The target was an HTH crp-type domain-containing protein from Methylobacterium platani.

Target sequence: MGRRSAGASVAHLFCELYLKLEVVGLARDHTYQLPLTQQDVGDARGLSNVHVNRVLRDLRESGLISWRRGGLEITDWQELAKLCDFDPTYLHLDRGAT

Starting binder sequence: SLSEKEKEKVKKLLSQAVKALKQKDDKGFKKYFKQAKKIAKKDKKLYEALAVGQIIISRLKAEGYPAGLKFLIFFEKKFNEMLNQ

Structure prediction before any mutation:
């Protein structure tokens, strides 16, 4: 579990949170408040502090996220979702045009 | 939409859910969210916010209880702002 795809596991959490929060008006423009620490994310995904720290550093350096003082931005939605094989059709709510 | 009395009941139920999670009372947390959702059922946006909030909090606390509690406290604040709109 953790050995297979720690980066994908964390990426999936960030994508899933975005879509869920967007539905209820608490996220927009691929940005939301995430009042958690790196340790909290590690605990939620079953990762040690060292491991989650490395994963988050890699995501930031790859230009996929920005996370500062409780504000998380998914700076490249397409690539972050691709990394975790995220299925955005799970929340296929009509967004107006259709 | 909810009456002012219904809004106050939901605010109290969310406060009780926070207290329940502070005491690691998962049954209480579930009970108070169930009661809040029942009151909010006639308001689609509020019901969905409670349902989504509960799912997120439950996922975060499964292996990281502090994360679930921190998100619940944040969620209570944001949801109460929604009630006041």

All structures and binding effects described here were predicted by a model, and none is an experimental finding.

The first mutant combined K70M and F71Y in helix 4 of the binder. K70 had lain against target L36 and formed a salt bridge with target D40, while F71 had packed against target L21 and P35. Predicted binding was greatly reduced. No reliable bound structure emerged, so the cause could only be inferred: methionine cannot form the salt bridge, and tyrosine brings a hydroxyl to a nonpolar site.

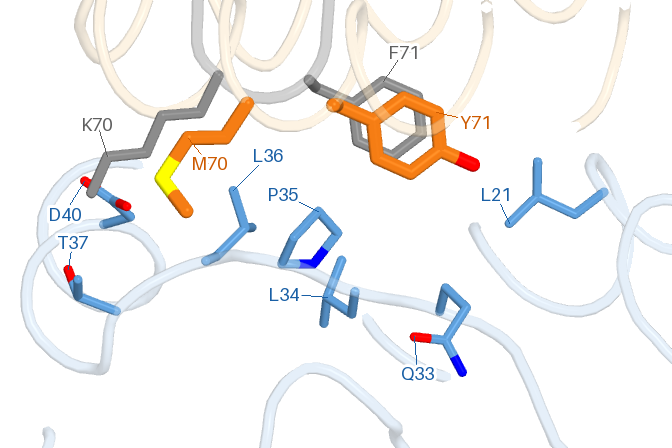
K70M and F71Y near target L21, P35, L36 and D40, with old side chains in gray, new ones in orange and target residues in blue. Throughout, dashed lines are the polar contacts of just the one model drawn; the text counts only contacts that most of the models share.

E48N and F74Y were tried on the starting design. In helix 3, E48 had only grazed target V23 and V24; in helix 4, F74 had rested on target Q33 and P35. Predicted binding was essentially unchanged, and neither mutation was kept. N48 remained marginal and Y74 made the same contacts as phenylalanine, suggesting that this site could accept a hydroxyl on the ring.

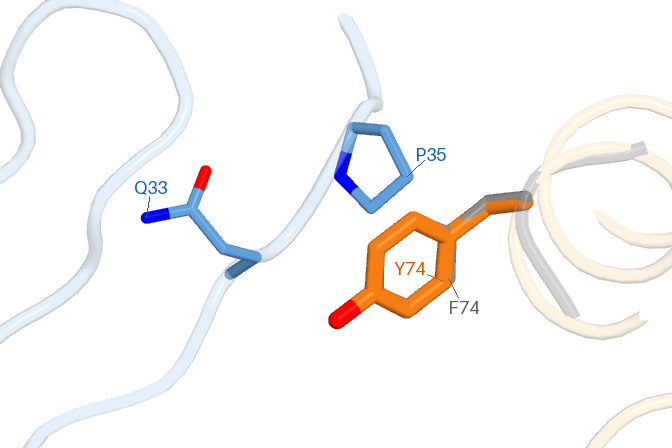
F74Y beside target Q33 and P35.

K78Y and M82T altered the far end of helix 4, where K78 had leaned on target L26 and M82 had brushed target V24. This mutant was a much poorer predicted binder. It could not be placed on the target with confidence, leaving no contacts to explain the loss.

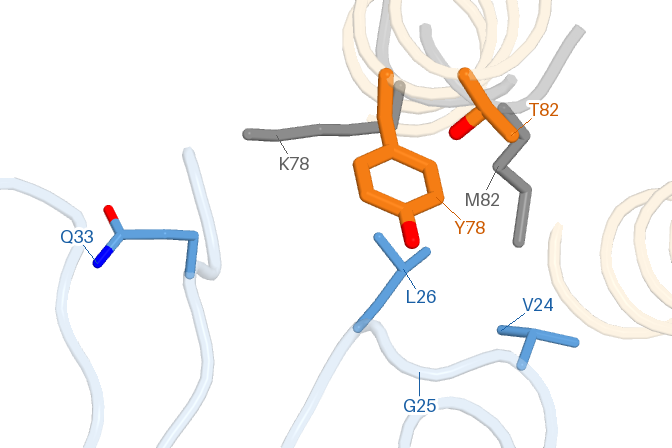
K78Y and M82T near target V24, L26 and Q33.

E48Q and P66K changed two peripheral residues: E48, just within reach of target V23 and V24, and P66, just within reach of target D40. The pair was predicted to strengthen binding and gave the new baseline. Q48 settled against target V23, while K66 stayed peripheral. Elsewhere, binder E63 gained a salt bridge to target R45, and binder A67 met target L36. A neutral amide may have suited the valine surface better than a carboxylate, although the two mutations were not separated.

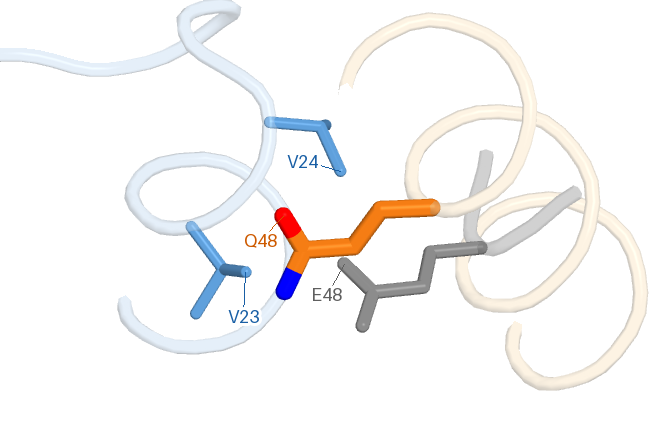
E48Q beside target V23 and V24.

V52I and R59M both fell in helix 3. V52 had packed against target K20 and V24, and R59 had sat close to the like charge of target R45. Predicted binding was greatly improved, and this mutant became the baseline. I52 additionally reached target V23, and M59 lay against target L13 and E16. Binder A67 regained contact with target D40, while binder E63 lost its salt bridge. Exchanging charge repulsion for nonpolar packing at 59 was a plausible source of the gain.

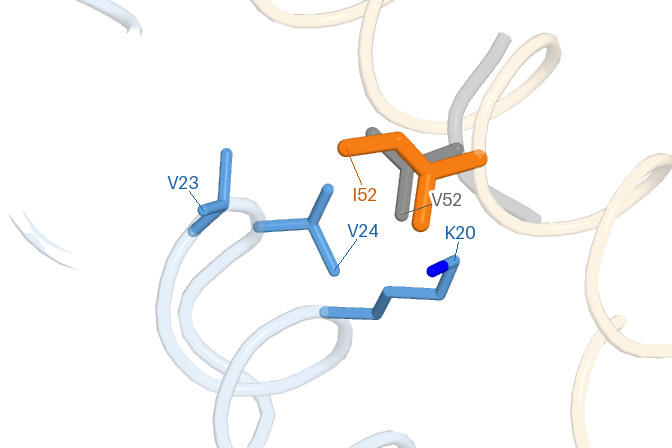
V52I with target K20, V23 and V24.

The next mutant carried Q48L, I55S and L60F. Q48 had rested on target V23, I55 had skimmed target K20, and L60 had made slight contact with target L13, L36 and A44. The combination was computed to be unfavorable and was dropped. L48 still met V23, S55 hydrogen-bonded to K20, and F60 pressed against target L13, L17, L36 and A44. Binder A67 lost contact with L36, so the larger ring may have disturbed neighboring packing despite its own added contacts.

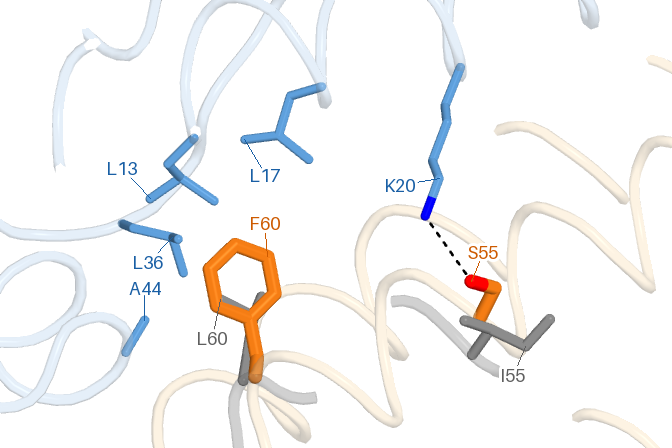
L60F and I55S among target L13, L17, K20, L36 and A44.

I56Q, F71L and F74M replaced three hydrophobic residues. I56 had nestled among target L17, K20 and L21, F71 against target L21 and P35, and F74 against target Q33 and P35. The mutant was predicted to bind far worse. No dependable complex was obtained. Putting an amide among leucines while removing both aromatic rings probably undermined the center of the interface.

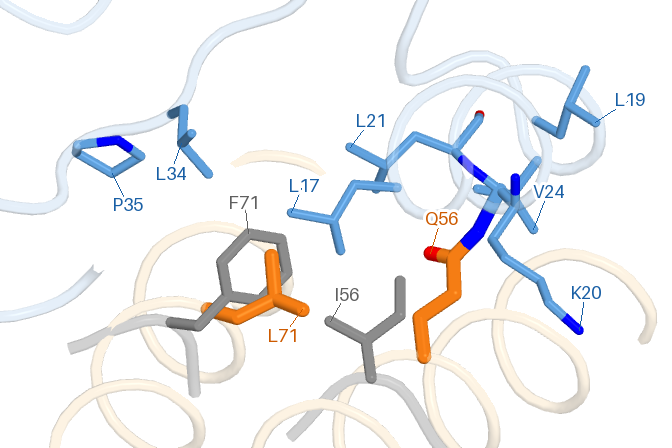
I56Q and F71L near target L17, K20, L21 and P35.

I52V restored the original valine, alongside I55S and E63K. I52 had contacted target K20, V23 and V24, I55 had skimmed K20, and E63 had hovered near target D43 through G46. The result was a better predicted binder, and all three mutations entered the baseline. V52 gave up V23, S55 hydrogen-bonded to K20, and K63 remained peripheral. Binder L60 closed onto target L36, while binder M59 drew away from target E16. The hydrogen bond and a positive charge near D43 may both have helped. Since isoleucine proved dispensable at 52, R59M also looked the likelier source of the earlier gain.

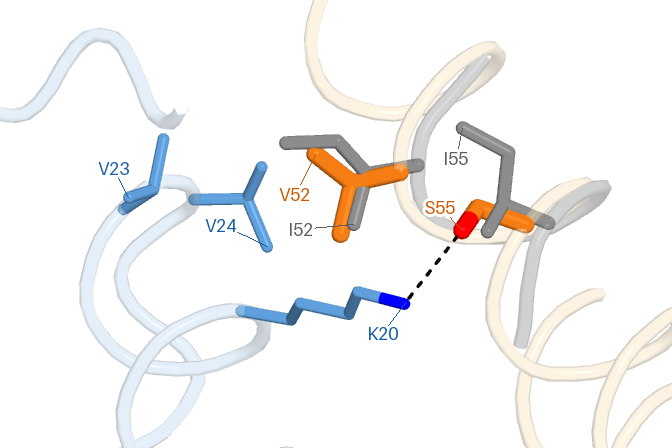
I52V and I55S with target K20, V23 and V24.

Q48L, K63M and M82K came next. Q48 had packed against target V23, K63 had grazed target D43, A44 and G46, and M82 by now rested on target L26. These mutations were predicted to weaken binding greatly and were not kept. L48 retained V23 and M63 met A44, but K82 no longer lay on L26. Binder I56 and L60 also lost contact with target L17 and L36, respectively. The added contact at 63 apparently could not offset looser packing against these leucines.

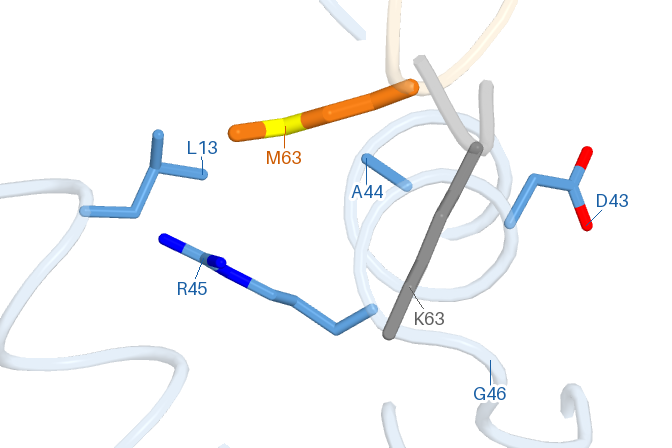
K63M near target D43, A44, R45 and G46.

In another mutant, K44I accompanied K70Q and F74N. Binder K44 had no stable contact with the target, whereas K70 had engaged target L36 and D40, and F74 target Q33 and P35. Predicted binding was sharply reduced, so the baseline stood. I44 and N74 made no lasting contact, and Q70 only brushed P35. A hydrogen bond that binder K78 had been making to target Q33 also vanished. Losing both the salt bridge and the ring probably loosened helix 4.

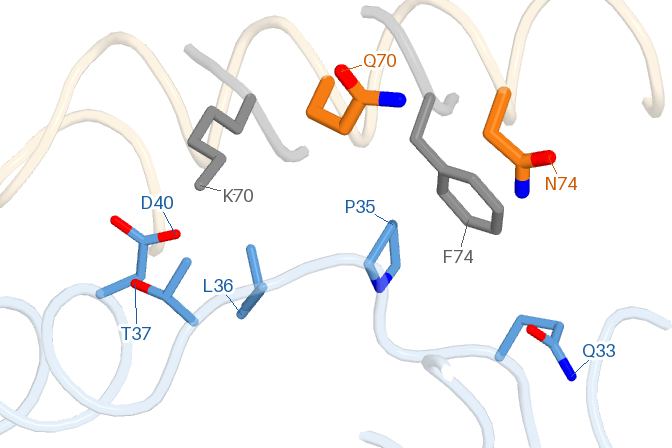
K70Q and F74N near target Q33, P35, L36 and D40.

K44L, M59I and F74D were then combined. K44 had been clear of the target, M59 had lain on target L13, and F74 on target Q33 and P35. The set was computed to be highly unfavorable and was discarded. L44 stayed out of contact, I59 made only glancing contacts, and D74 kept P35 but lost Q33, as did binder K78. Branched isoleucine may have lacked the reach of methionine, and a small charged side chain was probably a poor substitute for the ring.

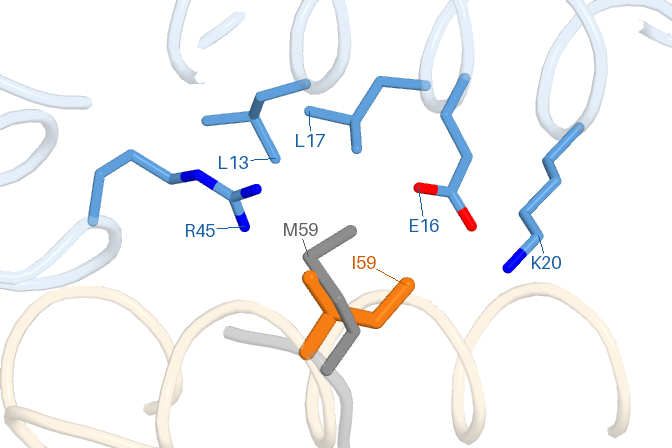
M59I near target L13, E16, L17, K20 and R45.

K44R was tested with L60F and F71M. K44 again had no steady partner, L60 had packed against target L36, and F71 against target L21 and P35. This mutant was predicted to bind worse and was set aside. R44 made no stable contact, F60 spread across target L13, L17, L36 and A44, and M71 traded L21 for L36. Binder M59 moved off L13 toward target E16, L17 and K20, and binder I56 lost L17. As before, phenylalanine at 60 came with rearranged neighbors, which suggested crowding.

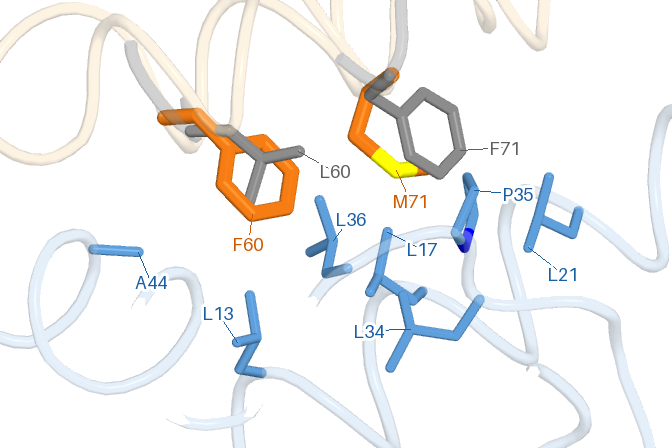
L60F and F71M among target L13, L17, L21, P35, L36 and A44.

Q48M and F74D changed the residues that had covered target V23 and target Q33 and P35, respectively. They produced a much poorer predicted binder, and neither was retained. M48 only skimmed target V23 and V24, D74 held P35 alone, and binder K78 lost its hydrogen bond to Q33. The recurring pattern with D74 pointed toward the missing ring, though M48 may have contributed.

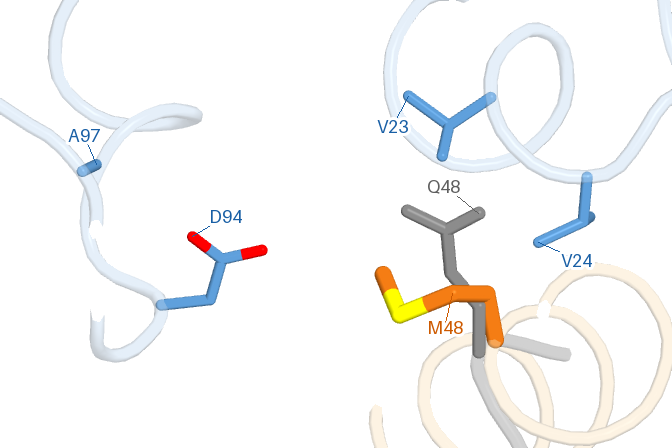
Q48M near target V23 and V24.

G64M was paired with F71Y. G64, in the loop between helices 3 and 4, had been at the fringe of target D43 and A44, and F71 had contacted target L21 and P35. Predicted binding was greatly reduced, and the baseline was kept. M64 reached D43, but Y71 lost L21, and binder K70 packed less closely against target D40. The hydroxyl may have fitted poorly beside the leucine, or the loop may have needed the flexibility of glycine.

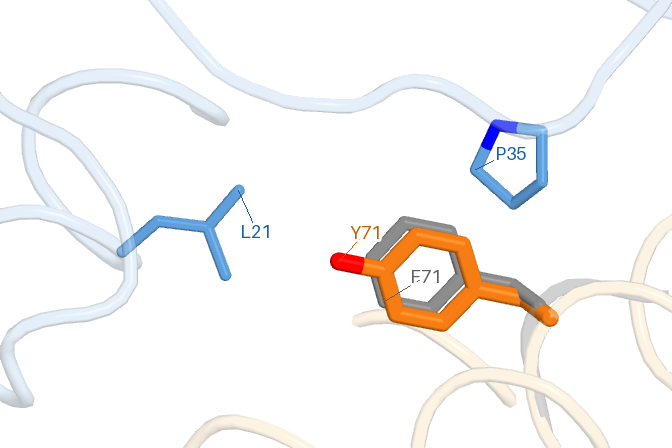
F71Y with target L21 and P35.

L60N, G64I and K66Q spanned the same turn. L60 had rested on target L36, G64 had grazed target D43 and A44, and K66 had grazed target D40. Together they were predicted to weaken binding severely and were dropped. N60 made only faint contact with target L17 and L36, I64 met D43, and Q66 lost touch with the target. Binder F71 gained contacts, but binder I56, M59 and A67 lost some. A polar residue among the leucines and a branched one in the loop were both plausible causes.

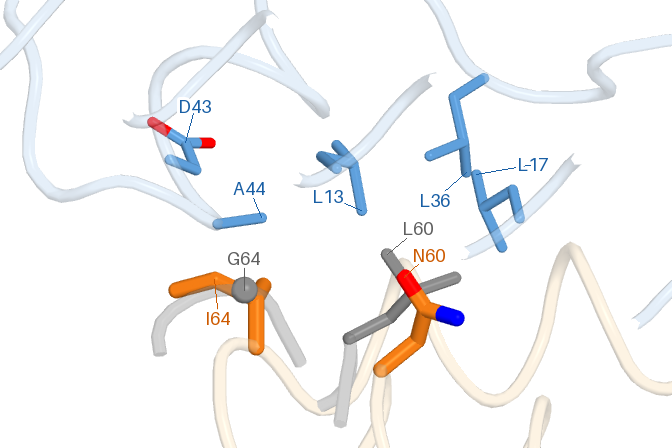
L60N and G64I near target L17, L36, D43 and A44.

Q48D, M59F and F74T followed, at residues that had contacted target V23, target L13, and target Q33 and P35, in that order. This mutant was predicted to bind much worse and was not adopted. The binder shifted on the target: D48 left V23, and F59 lay against target A44 instead of L13. T74 kept both partners, but binder S55 lost its hydrogen bond and binder F71 left P35. With the whole interface displaced, no single cause could be assigned.

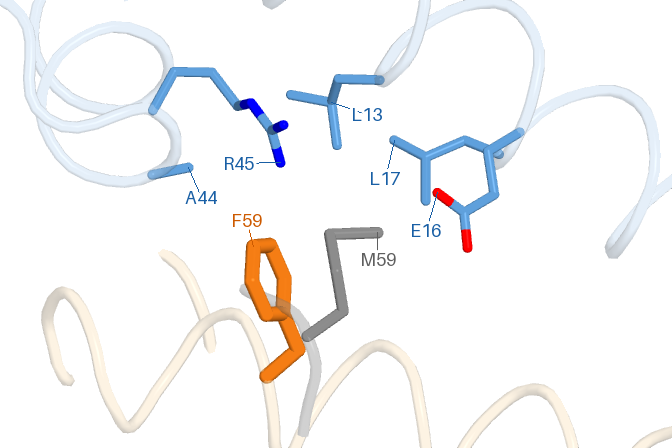
M59F near target L13, E16, A44 and R45.

A67V and K70E changed two residues facing target D40. A67 had packed against it, and K70 had formed the salt bridge while also touching target L36. The pair was computed to be strongly unfavorable, leaving the baseline in place. V67 contacted both L36 and D40, but E70 put a negative charge beside D40, and binder L60 lost L36. Binder K66 picked up a salt bridge to D40, which apparently could not make up for the repulsion.

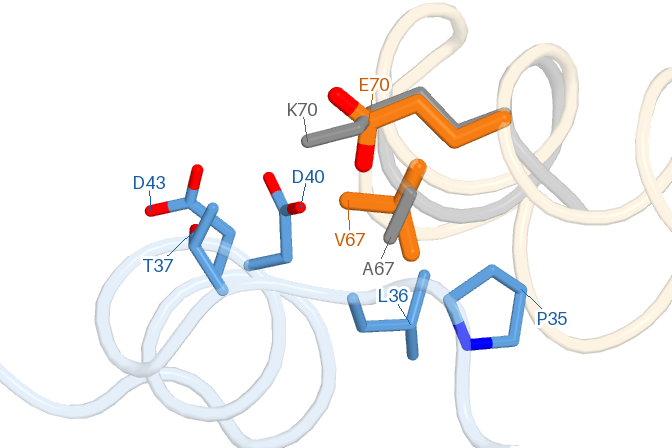
K70E and A67V near target P35, L36 and D40.

Q48H and F71L replaced the residues lying on target V23 and on target L21 and P35, respectively. Predicted binding was much reduced, and both were discarded. H48 only brushed target V24, and L71 kept P35 without reaching L21. Binder L60, K78 and M82 lost contacts with target L36, Q33 and L26, respectively. Leucine was probably too small to fill the space of the ring, although H48 may have shared in the loss.

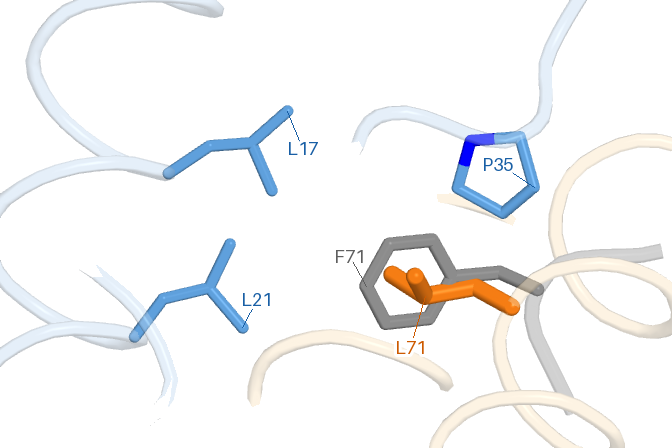
F71L near target L17, L21 and P35.

The best design overall was the baseline reached with I52V, I55S and E63K. It differed from the start by E48Q, I55S, R59M, E63K and P66K, had a confidently modeled interface, and was a far better predicted binder.

Final binder sequence: SLSEKEKEKVKKLLSQAVKALKQKDDKGFKKYFKQAKKIAKKDKKLYQALAVGQSIISMLKAKGYKAGLKFLIFFEKKFNEMLNQ

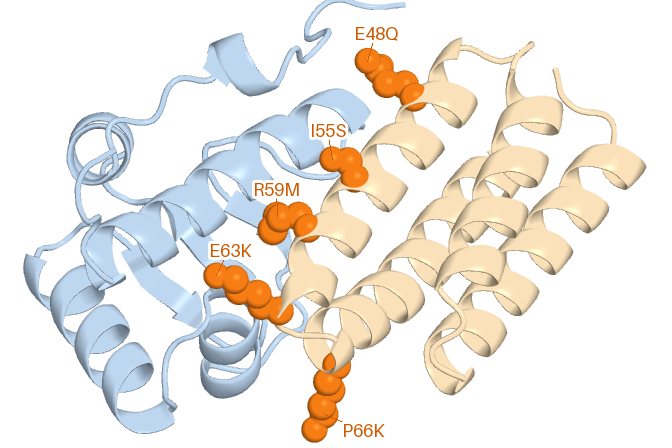
The whole final complex, with the target in pale blue, the binder in pale orange and side chains that differ from the start as orange spheres.

For this target, the predictions favored a well-fitted hydrophobic center with polar contacts around it, although mutations always came in groups and individual roles remained inferences. On binder helix 3, that meant small to medium nonpolar residues at 49 and 52 against target V24, isoleucine at 56 against target L17 and L21, flexible, uncharged methionine at 59 against target L13, and leucine at 60 against target L36. At the edges, the favored design had Q48 on target V23, S55 hydrogen-bonded to target K20, and lysines at 63 and 66 near acidic target D43 and D40.

On binder helix 4, the predictions favored lysine at 70 to pair with target D40, phenylalanine at 71 to span target L21 and P35, and either phenylalanine or tyrosine at 74 over target Q33 and P35. Binder K78 and M82 covered target L26, with K78 also hydrogen-bonding to Q33. The changes to avoid, each seen only in poorer predicted binders, were polar residues at 56 or 60, phenylalanine at 59 or 60, bulky replacements for G64, loss of the positive charge at 70, substitution of F71, and removal of the ring at 74.